The binder covers a patch of the target where helices and loops meet, and where acidic side chains lie among hydrophobic ones. The target is a PilT protein domain protein from Bacillota, possibly one domain of a longer protein, and the binder is an antibody Fv. All structures and binding effects here come from computation, and none is an experimental measurement.

Target sequence: MTQGYFLDTSVLFKRYIIETGSEAVNRLFDSEKEPLLFISTVTLPEVISNLRRLVDVDEVLTEEEFMALKATFLGDIGDGLLELVELTPDILLHSLEILSRQYVTPLDAIQLASALSLPEKPVFVCADQKLSRLAGEYGLPVLEPAH

Starting design: VH: EVQLQESGPSLVKPSQTLSLTCSVTGDSVDKHSYSWIRKFPGNKLEYMGYISKSGKTYYHPSLKSRISITRDTSKNQHYLQLSSVTTEDTATYYCANLDNYYWGEGTLVTVSA VL: DIVLTQSPATLSVTPGDSVSLSCRASQSVGKIFHWYQQKSHESPRLLIKYAKERASGIPSRFSGSGSGTDFTLSINSVETEDFGMYFCQQFNVGLLTFGGGTKLEIK

Computed backbone of the complex, before any changes:
């Protein structure tokens, strides 16, 4: 009955760093329908690393801003806005099968395998056309957050 | 105490290059990012760009072809150059350390024939 | 590009009044949203950071609220030193954007 969405890391990141596609992502968080929003547990270090890159490599964030964005992200988890999909041995094995059939990055394969592990098929929310097509081949409905 | 002071000509002719200096005391120009912001007549603020502590620069896309931000760590100064100015570039120019929210006093630059 | 629209453009009040200043974004903005005050012949001063956190030394009569597209700066019991310009500001990667400002003036 409640629609589930699995958010790829790059899509989730648009909630914390505003860019093209952020409106679509924020509509999911703000929806009165209160959809179930899923992320992998590996998404946690990915988001933190991407924020840290903006501080240390790109130098477009300050240390204070990094801490504020990190607190916002962890707060979204703590407030129950994001449901965590644990990285299980079954998900890892499925990701190996995906990686054996075609090249994708290890993290993308884990994201896809995590979405496929859910008892009811979620909408796979992804900004990368190649990963979106692959998710569709595995039977997931797909949403790309560009307008 | 950190203090930022803008200096440069108050009058620049159209088509010339506007050049401003920000002198910093109480901080080193390579320890924080430093920005330039301008306020137009009518009180509209525009972010122009910045120079990071490692010396990387970022410029607002609308100014990218005309703007240069540089620094001299030995003088503890950073600089704004804006080429090919028009009367629409008339504004009060501020340097700022937005990491710590320090702003200079601002300097009015008028572009007129 | 994100546009920040502040309303009203001018707000005329008597000292002691309580007021609210609005800033509306053309699309949702993230955590990095700030309010500045600029009095005549002064540089801008940070009032509220991250939409809701008073900056150091800012009196408790100032408060911020809102998220997403709608943000409010509230001043409870305006004092004579509060008259001036108020700006909202947001960040998206590589671009800071300011609102057009609200002038708070004596009635």
């Amino acid at each position: 009955m409640t629609q589930g969405y699995f958010l790829d890391t790059s899509v989730l990141f648009k909630r914390y760093i505003i860019e093209t596609g952020s409106e679509a992502v924020n509509r999911l968080f703000d929806s009165e329908k209160e959809p179930l929003l899923f992320i992998s547990t590996v998404t946690l270090p990915e988001v933190i690393s991407n924020l840290r890159r903006l501080v240390d490599v790109d130098e477009v964030l300050t240390e204070e801003e990094f801490m504020a964005l990190k607190a916002t992200f962890l707060g979204d988890i703590g407030d129950g806005l994001l449901e965590l999909v644990e990285l299980t041995p079954d998900i890892l094995l499925h990701s190996l099968e995906i990686l054996s059939r075609q090249y994708v990055t290890p993290l993308d394969a884990i994201q896809l395998a995590s979405a496929l592990s859910l008892p009811e098929k979620p909408v796979f929310v992804c900004a990368d056309q190649k990963l979106s097509r692959l998710a569709g081949e595995y039977g997931l409905p797909v949403l790309e957050p560009a307008h | 105490e950190v203090q930022l002071q803008e200096s440069g000509p108050s009058l620049v002719k159209p088509s010339q290059t506007l050049s401003l200096t920000c002198s910093v005391t109480g901080d080193s120009v390579d320890k924080h990012s430093y920005s330039w912001i301008r306020k137009f007549p009518g009180n509209k603020l525009e972010y122009m760009g910045y120079i990071s502590k490692s010396g990387k620069t970022y410029y607002h896309p609308s100014l990218k072809s005309r703007i240069s931000i540089t620094r001299d760590t030995s003088k503890n100064q950073h600089y704004l150059q804006l080429s090919s100015v028009t009367t629409e570039d008339t504004a009060t120019y501020y340097c700022a350390n937005l990491d710590n929210y320090y702003w200079g006093e601002g300097t009015l630059v008028t572009v007129s024939a | 590009d994100i546009v920040l629209t502040q309303s009203p453009a001018t707000l005329s009040v008597t000292p002691g009044d309580s007021v609210s200043l609005s800033c509306r974004a053309s699309q949702s903005v993230g955590k990095i949203f700030h309010w500045y005050q600029q009095k005549s012949h002064e540089s801008p001063r940070l009032l509220i950071k991250y939409a809701k956190e008073r900056a150091s030394g800012i009196p408790s009569r100032f408060s911020g609220s809102g998220s997403g597209t709608d943000f409010t700066l509230s001043i409870n019991s305006v004092e004579t030193e509060d008259f001036g310009m108020y700006f909202c500001q947001q960040f998206n990667v590589g671009l800071l954007t300011f609102g057009g400002g609200t002038k708070l003036e004596i009635k």

Numbering runs sequentially along each chain, without a standard antibody scheme. Binder residues are labelled heavy-chain or light-chain, and the rest belong to the target.

At the start, heavy-chain CDR-H2 holds the target loop around E59, while CDR-H3 reaches T62 and E64. The light chain lies along the helix bearing E64, E65, A68 and L69, and also touches the region around I18. Each candidate is built from and compared with the working design, the best one so far.

What happens with light-chain Y50R+F91W, in CDR-L2 and CDR-L3?

Result: The pair is predicted to be severely damaging and is discarded. Light-chain Y50 had hydrogen-bonded to E64 and rested against E64, E65 and A68, while light-chain F91 lay against L61. The candidate cannot be placed reliably on the target. Arginine might seem suited to glutamates, but losing the flat ring, or crowding in a tryptophan, could outweigh that attraction.

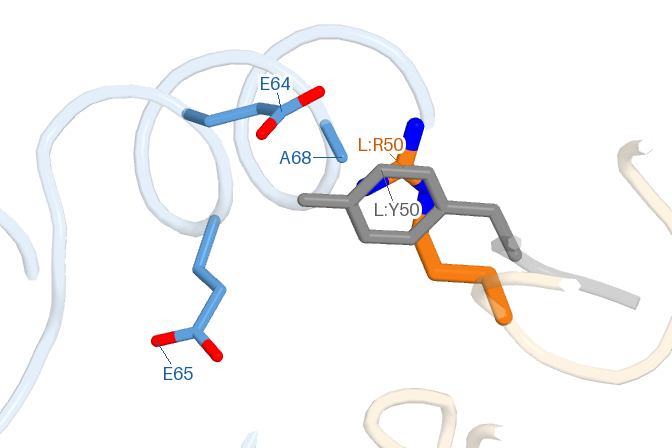
Light-chain Y50R beside target E64, E65 and A68, with the old side chain gray, the new one orange and target residues blue. Throughout, dashed lines are the polar contacts of just the one model drawn; the description keeps to bonds found in a majority of the models.

How does light-chain F91V fare on its own?

Result: Predicted binding is stronger, and this becomes the working design. Valine gives up the contact with L61 and only grazes E65. Elsewhere, light-chain Y50 and N92 gain hydrogen bonds to the backbones of E65 and I18, respectively, though light-chain K31 leaves L69. The smaller side chain may let its neighbours settle against the target.

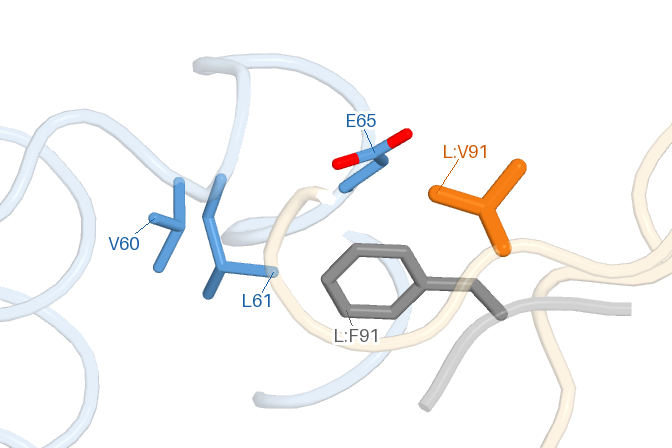
Light-chain F91V with target V60, L61 and E65.

What about light-chain V29I+G94A, in CDR-L1 and CDR-L3?

Result: The pair is predicted to be advantageous and is carried forward. Light-chain position 29 just brushes I18 before and after. At light-chain 94, a backbone hydrogen bond with V60 gives way to packing against that residue. A methyl group plausibly suits the hydrophobic valine, but the two mutations share the credit.

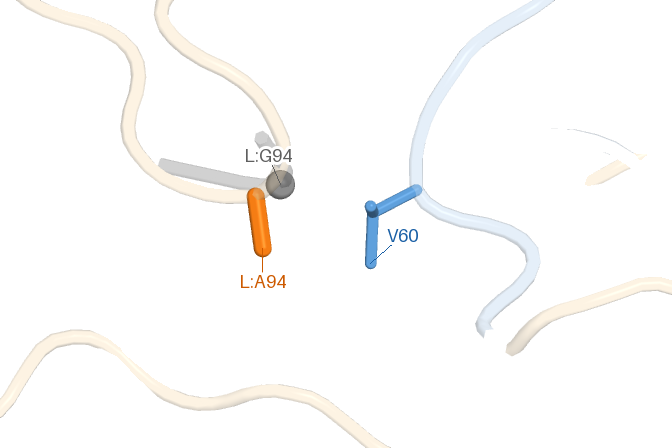
Light-chain G94A next to target V60.

What comes of heavy-chain S54V plus light-chain S28D?

Result: Predicted binding is much weaker, so neither stays. Heavy-chain S54 had hydrogen-bonded to E59 through both backbone and side chain, and light-chain S28 had touched N26. No dependable binding arrangement emerges. Valine lacks the hydroxyl, and aspartate brings negative charge toward an acidic surface, so either could be responsible.

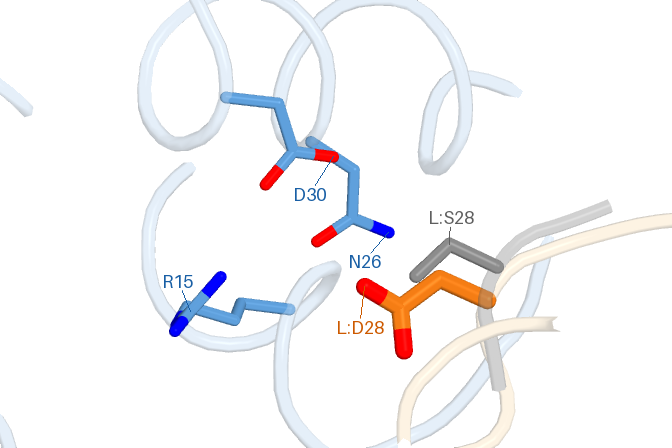
Light-chain S28D laid onto the earlier design's pose, near target R15, N26 and D30.

And heavy-chain K56R plus light-chain N92I?

Result: This candidate is dropped, as it is predicted to be highly damaging. Heavy-chain K56 had bonded to the backbone of V57, and light-chain N92 to the backbone of I18, against which it also packed. The new complex is too uncertain to read. Isoleucine cannot replace the amide's hydrogen bonding, a plausible cost, although the bulkier arginine may also matter.

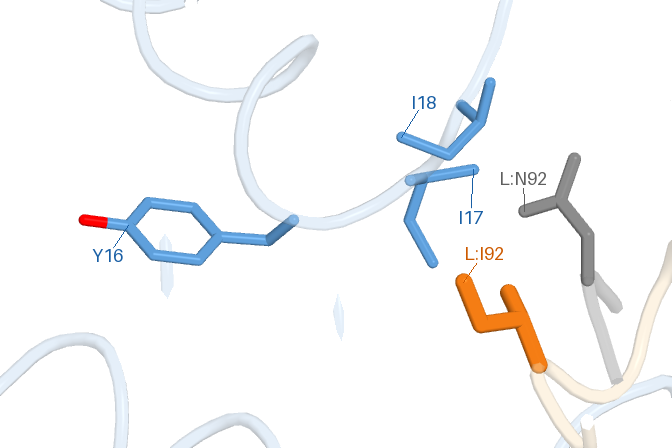
Light-chain N92I laid onto the earlier design's pose, beside target Y16, I17 and I18.

What do light-chain I32M+L96H do, in CDR-L1 and CDR-L3?

Result: They make predicted binding stronger and join the working design. Methionine keeps the isoleucine's packing on E65 and L69, and histidine lightly touches E65 where leucine had no lasting contact. Light-chain N92 adds a bond to the Y16 backbone, light-chain K31 packs against A68, and heavy-chain Y101 against E64. Light-chain contacts with I17, E23 and N26 fall away. A flexible side chain and a polar one may fit better around E65, though neither is tested alone.

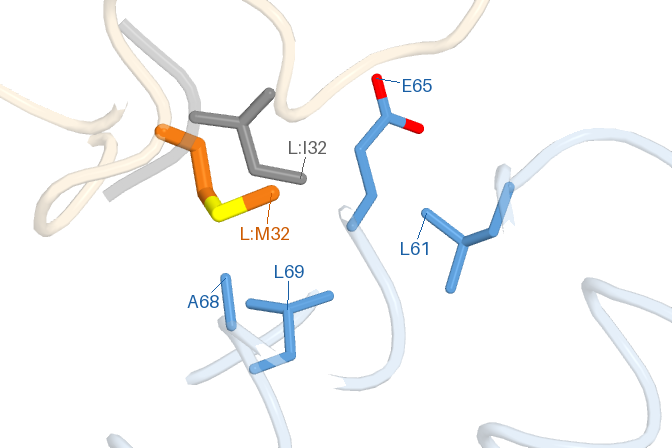
Light-chain I32M among target L61, E65, A68 and L69.

How does the design respond to heavy-chain S52D plus light-chain Y50F?

Result: Predicted binding is far weaker, and the pair is rejected. Heavy-chain S52 had hydrogen-bonded to E59, whereas aspartate sets a negative charge beside it. The bonds from heavy-chain Y50 and S54 to E59 disappear too. On the light chain, phenylalanine preserves the ring's packing but loses the bonds to E64 and the E65 backbone. Repulsion and the missing hydroxyl are both likely contributors.

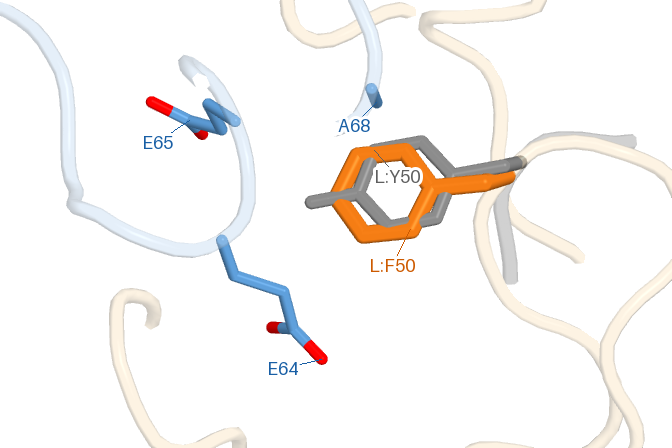
Light-chain Y50F against target E64, E65 and A68.

What does heavy-chain D99K, a charge reversal in CDR-H3, bring?

Result: It is predicted to be very damaging and is not kept. The aspartate had packed against T62, and with lysine no trustworthy pose is found. Nearby glutamates would seem to welcome a positive charge, so the contacts do not explain the loss. The acidic residue may help shape the antibody's own loop.

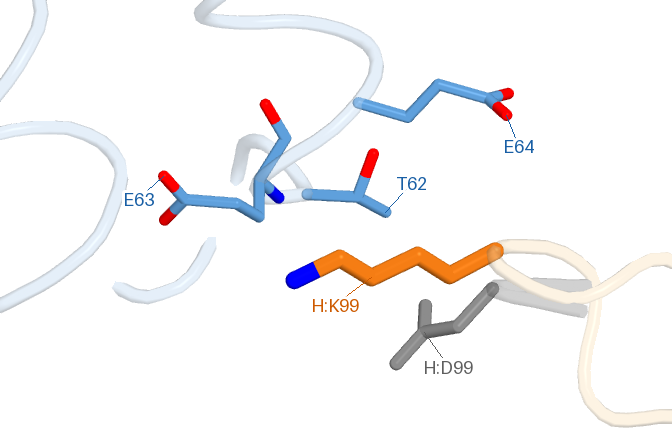
Heavy-chain D99K laid onto the earlier design's pose, near target T62, E63 and E64.

What follows from heavy-chain L98R plus light-chain V93G, in CDR-H3 and CDR-L3?

Result: The combination is predicted to be advantageous, and both mutations are adopted. The leucine had no consistent target contact, but arginine hydrogen-bonds to the V60 backbone and packs against T62. Glycine swaps a faint touch on I18 for one on V60. Heavy-chain D99 gains a bond to T62, while coming close to the like-charged E64, and light-chain Q27 regains E23. A long hydrogen-bond donor seems well suited to reaching this backbone, though the glycine may contribute.

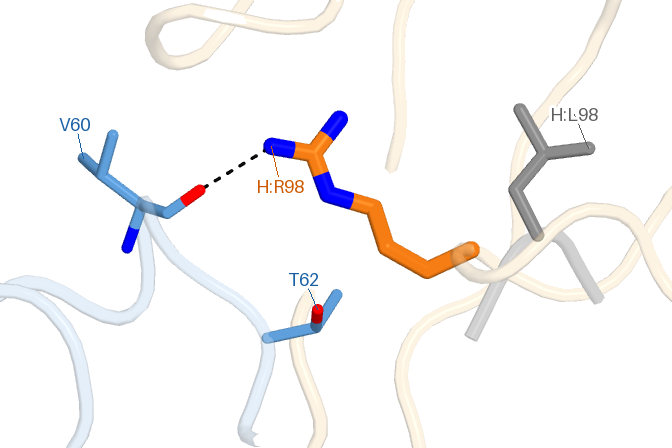
Heavy-chain L98R with target V60 and T62.

Where does heavy-chain S52V, in CDR-H2, lead?

Result: Predicted binding is weaker, so the serine stays. Valine still packs against E59 but cannot hydrogen-bond to it. Also lost are the bonds from heavy-chain Y50 to the E59 backbone, heavy-chain D99 to T62, and light-chain H96 to E65. Together with the aspartate candidate, this suggests a need for a small, neutral donor here.

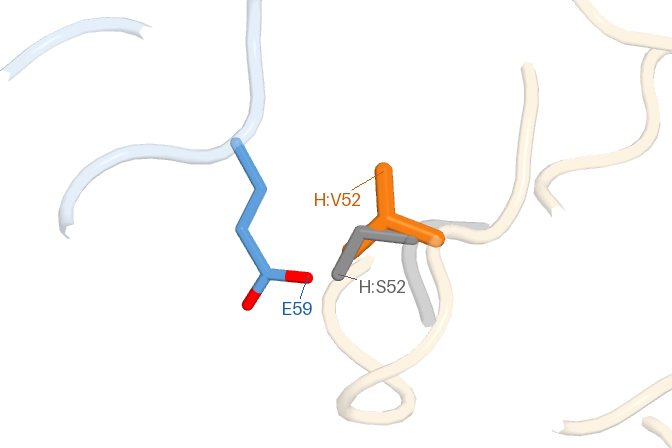
Heavy-chain S52V facing target E59.

How about heavy-chain R98Y plus light-chain M32V?

Result: The pair is predicted to be strongly damaging and is set aside. Tyrosine keeps the packing on T62 but loses the bond to the V60 backbone, and heavy-chain D99 comes away from T62. Valine touches E65 and L69, as methionine did. The contact changes point toward CDR-H3, without clearing the valine.

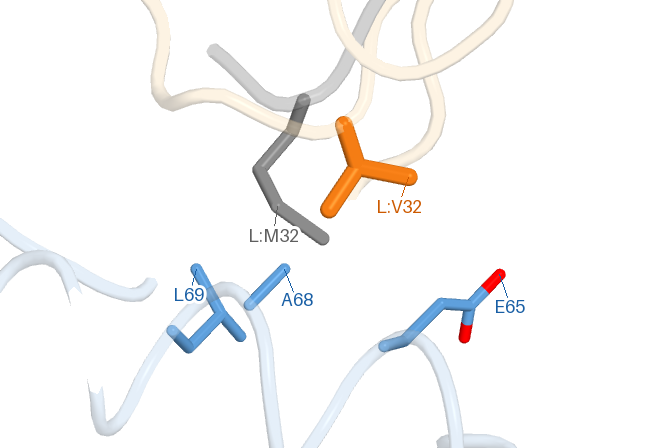
Light-chain M32V beside target E65, A68 and L69.

What is the effect of heavy-chain Y50T+S54Y, both in CDR-H2?

Result: Predicted binding is weaker, and the working design stands. Threonine loses the tyrosine's bond to the E59 backbone, probably because it is too short. The new tyrosine at heavy-chain 54 rests against E59 without the serine's hydrogen bonds. Heavy-chain R98 gains a salt bridge with E65, but that apparently cannot compensate, and heavy-chain D99 also loses its bond to T62.

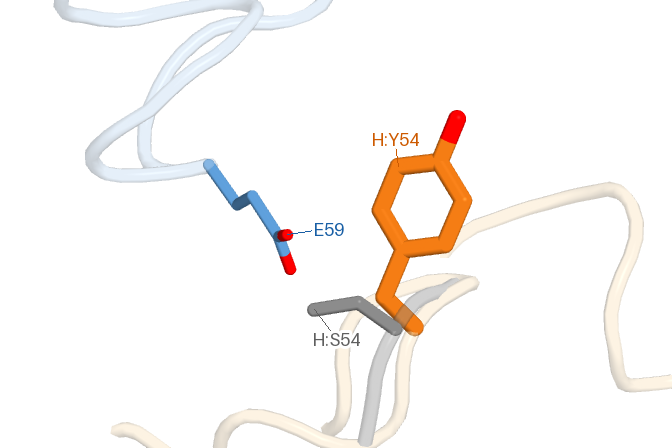
Heavy-chain S54Y next to target E59.

What happens with heavy-chain D99E plus light-chain K31V?

Result: The pair is predicted to be tolerated, with no clear gain, and is not adopted. Glutamate still packs against T62, shedding both the hydrogen bond and the close approach to E64, changes that may offset each other. Valine trades the lysine's packing on A68 for a glancing contact with T72, and light-chain Q27 slips off I18.

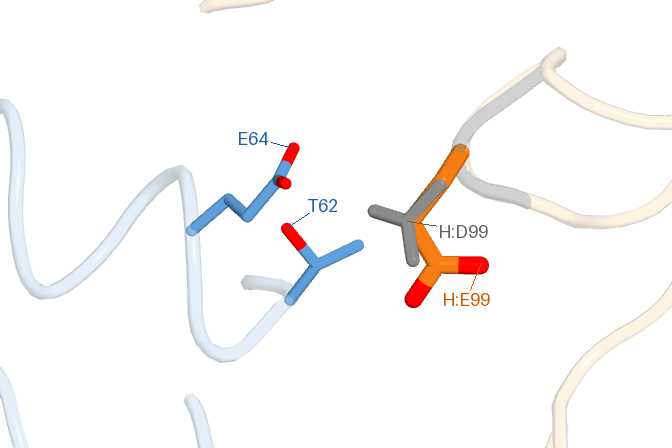
Heavy-chain D99E near target T62 and E64.

And heavy-chain R98K+Y101F, both in CDR-H3?

Result: Predicted binding is about the same, leaving the working design as it is. Lysine keeps the arginine's contacts with the V60 backbone and T62, and adds a salt bridge with E65. Phenylalanine loses the tyrosine's hydrogen bond to E64 and hardly reaches it. A gain may be masking a loss, but either long, basic residue appears to serve at heavy-chain 98.

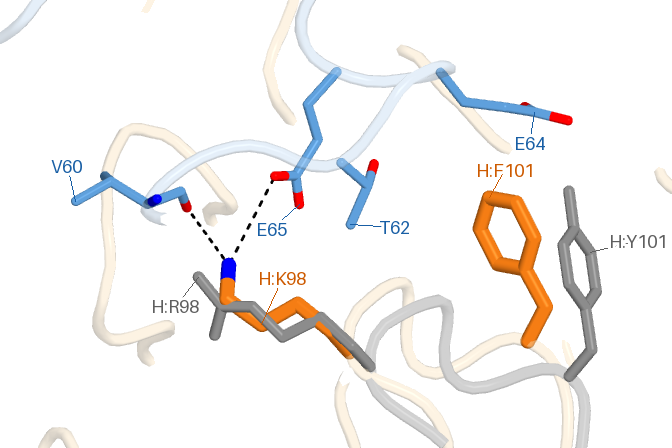
Heavy-chain R98K+Y101F with target V60, T62, E64 and E65.

How do light-chain Y50H+N92K fare?

Result: They are predicted to be severely damaging, and neither is retained. The tyrosine had lain along E64, E65 and A68 and bonded to the E65 backbone, while the asparagine had bonded to the backbones of Y16 and I18. The candidate has no convincing placement. Histidine may be too short for the first role, and lysine too long for the second.

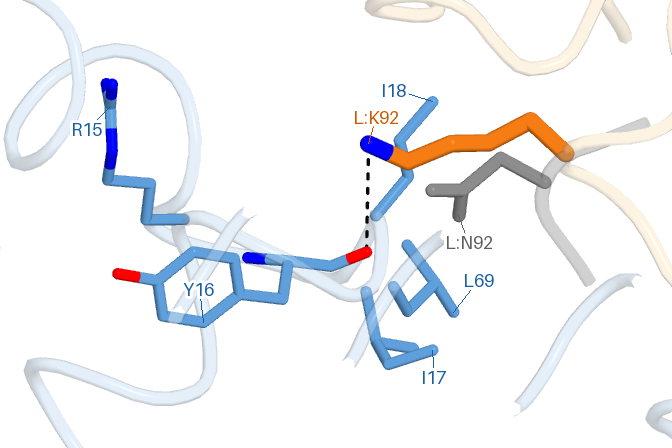
Light-chain N92K among target R15, Y16, I17, I18 and L69.

What does light-chain K31V do alone?

Result: It is predicted to be tolerated but brings no benefit, so lysine remains. Again, packing on A68 gives way to a light touch on T72, and light-chain Q27 leaves I18. These contacts seem dispensable. The result also suggests that heavy-chain D99E was roughly neutral in the earlier pairing.

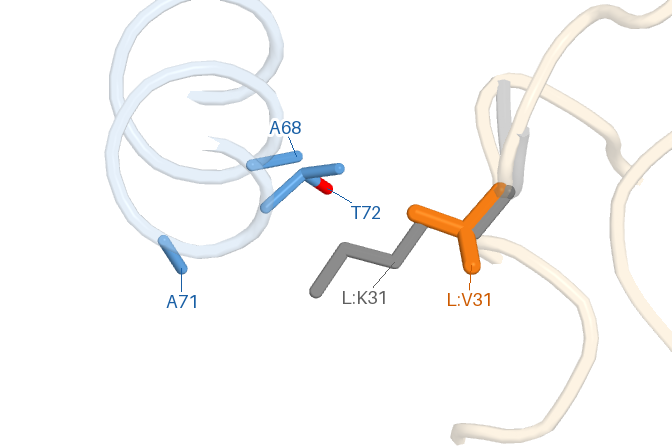
Light-chain K31V near target A68, A71 and T72.

The best design overall carries heavy-chain L98R and light-chain V29I+I32M+F91V+V93G+G94A+L96H. Its predicted binding is far stronger than the starting design's, and its interface is modelled with confidence.

Final design: VH: EVQLQESGPSLVKPSQTLSLTCSVTGDSVDKHSYSWIRKFPGNKLEYMGYISKSGKTYYHPSLKSRISITRDTSKNQHYLQLSSVTTEDTATYYCANRDNYYWGEGTLVTVSA VL: DIVLTQSPATLSVTPGDSVSLSCRASQSIGKMFHWYQQKSHESPRLLIKYAKERASGIPSRFSGSGSGTDFTLSINSVETEDFGMYFCQQVNGALHTFGGGTKLEIK

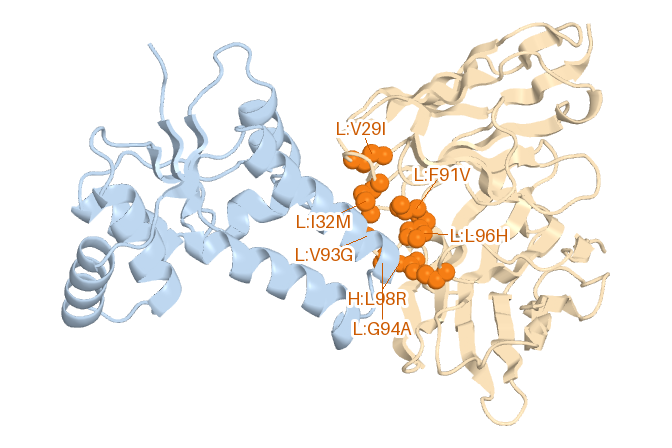
The whole final complex, with the target pale blue, the binder pale orange and side chains that differ from the start as orange spheres.

For this target, the predictions favor hydrogen bonds to acidic side chains and exposed loop backbone. Around E59, that means small hydroxyl residues at heavy-chain 52 and 54 and tyrosine at heavy-chain 50. At V60 and T62, they favor arginine or lysine at heavy-chain 98, beside an acidic residue at 99.

Along the E64–L69 helix, the favored arrangement has light-chain Y50 supplying a ring and a hydroxyl, M32 providing packing, and H96 bonding to E65. Light-chain CDR-L3 does best with compact residues at 91, 93 and 94, and asparagine at 92 to meet the Y16 and I18 backbone. Light-chain 31 has room for variation. Much of this rests on paired mutations, so individual preferences are tentative.

The predictions argue against removing hydrogen-bond donors around E59, placing an acid beside it, or adding positive charge simply because the surface is acidic. A basic side chain is favored where it reaches a specific partner, as at heavy-chain 98.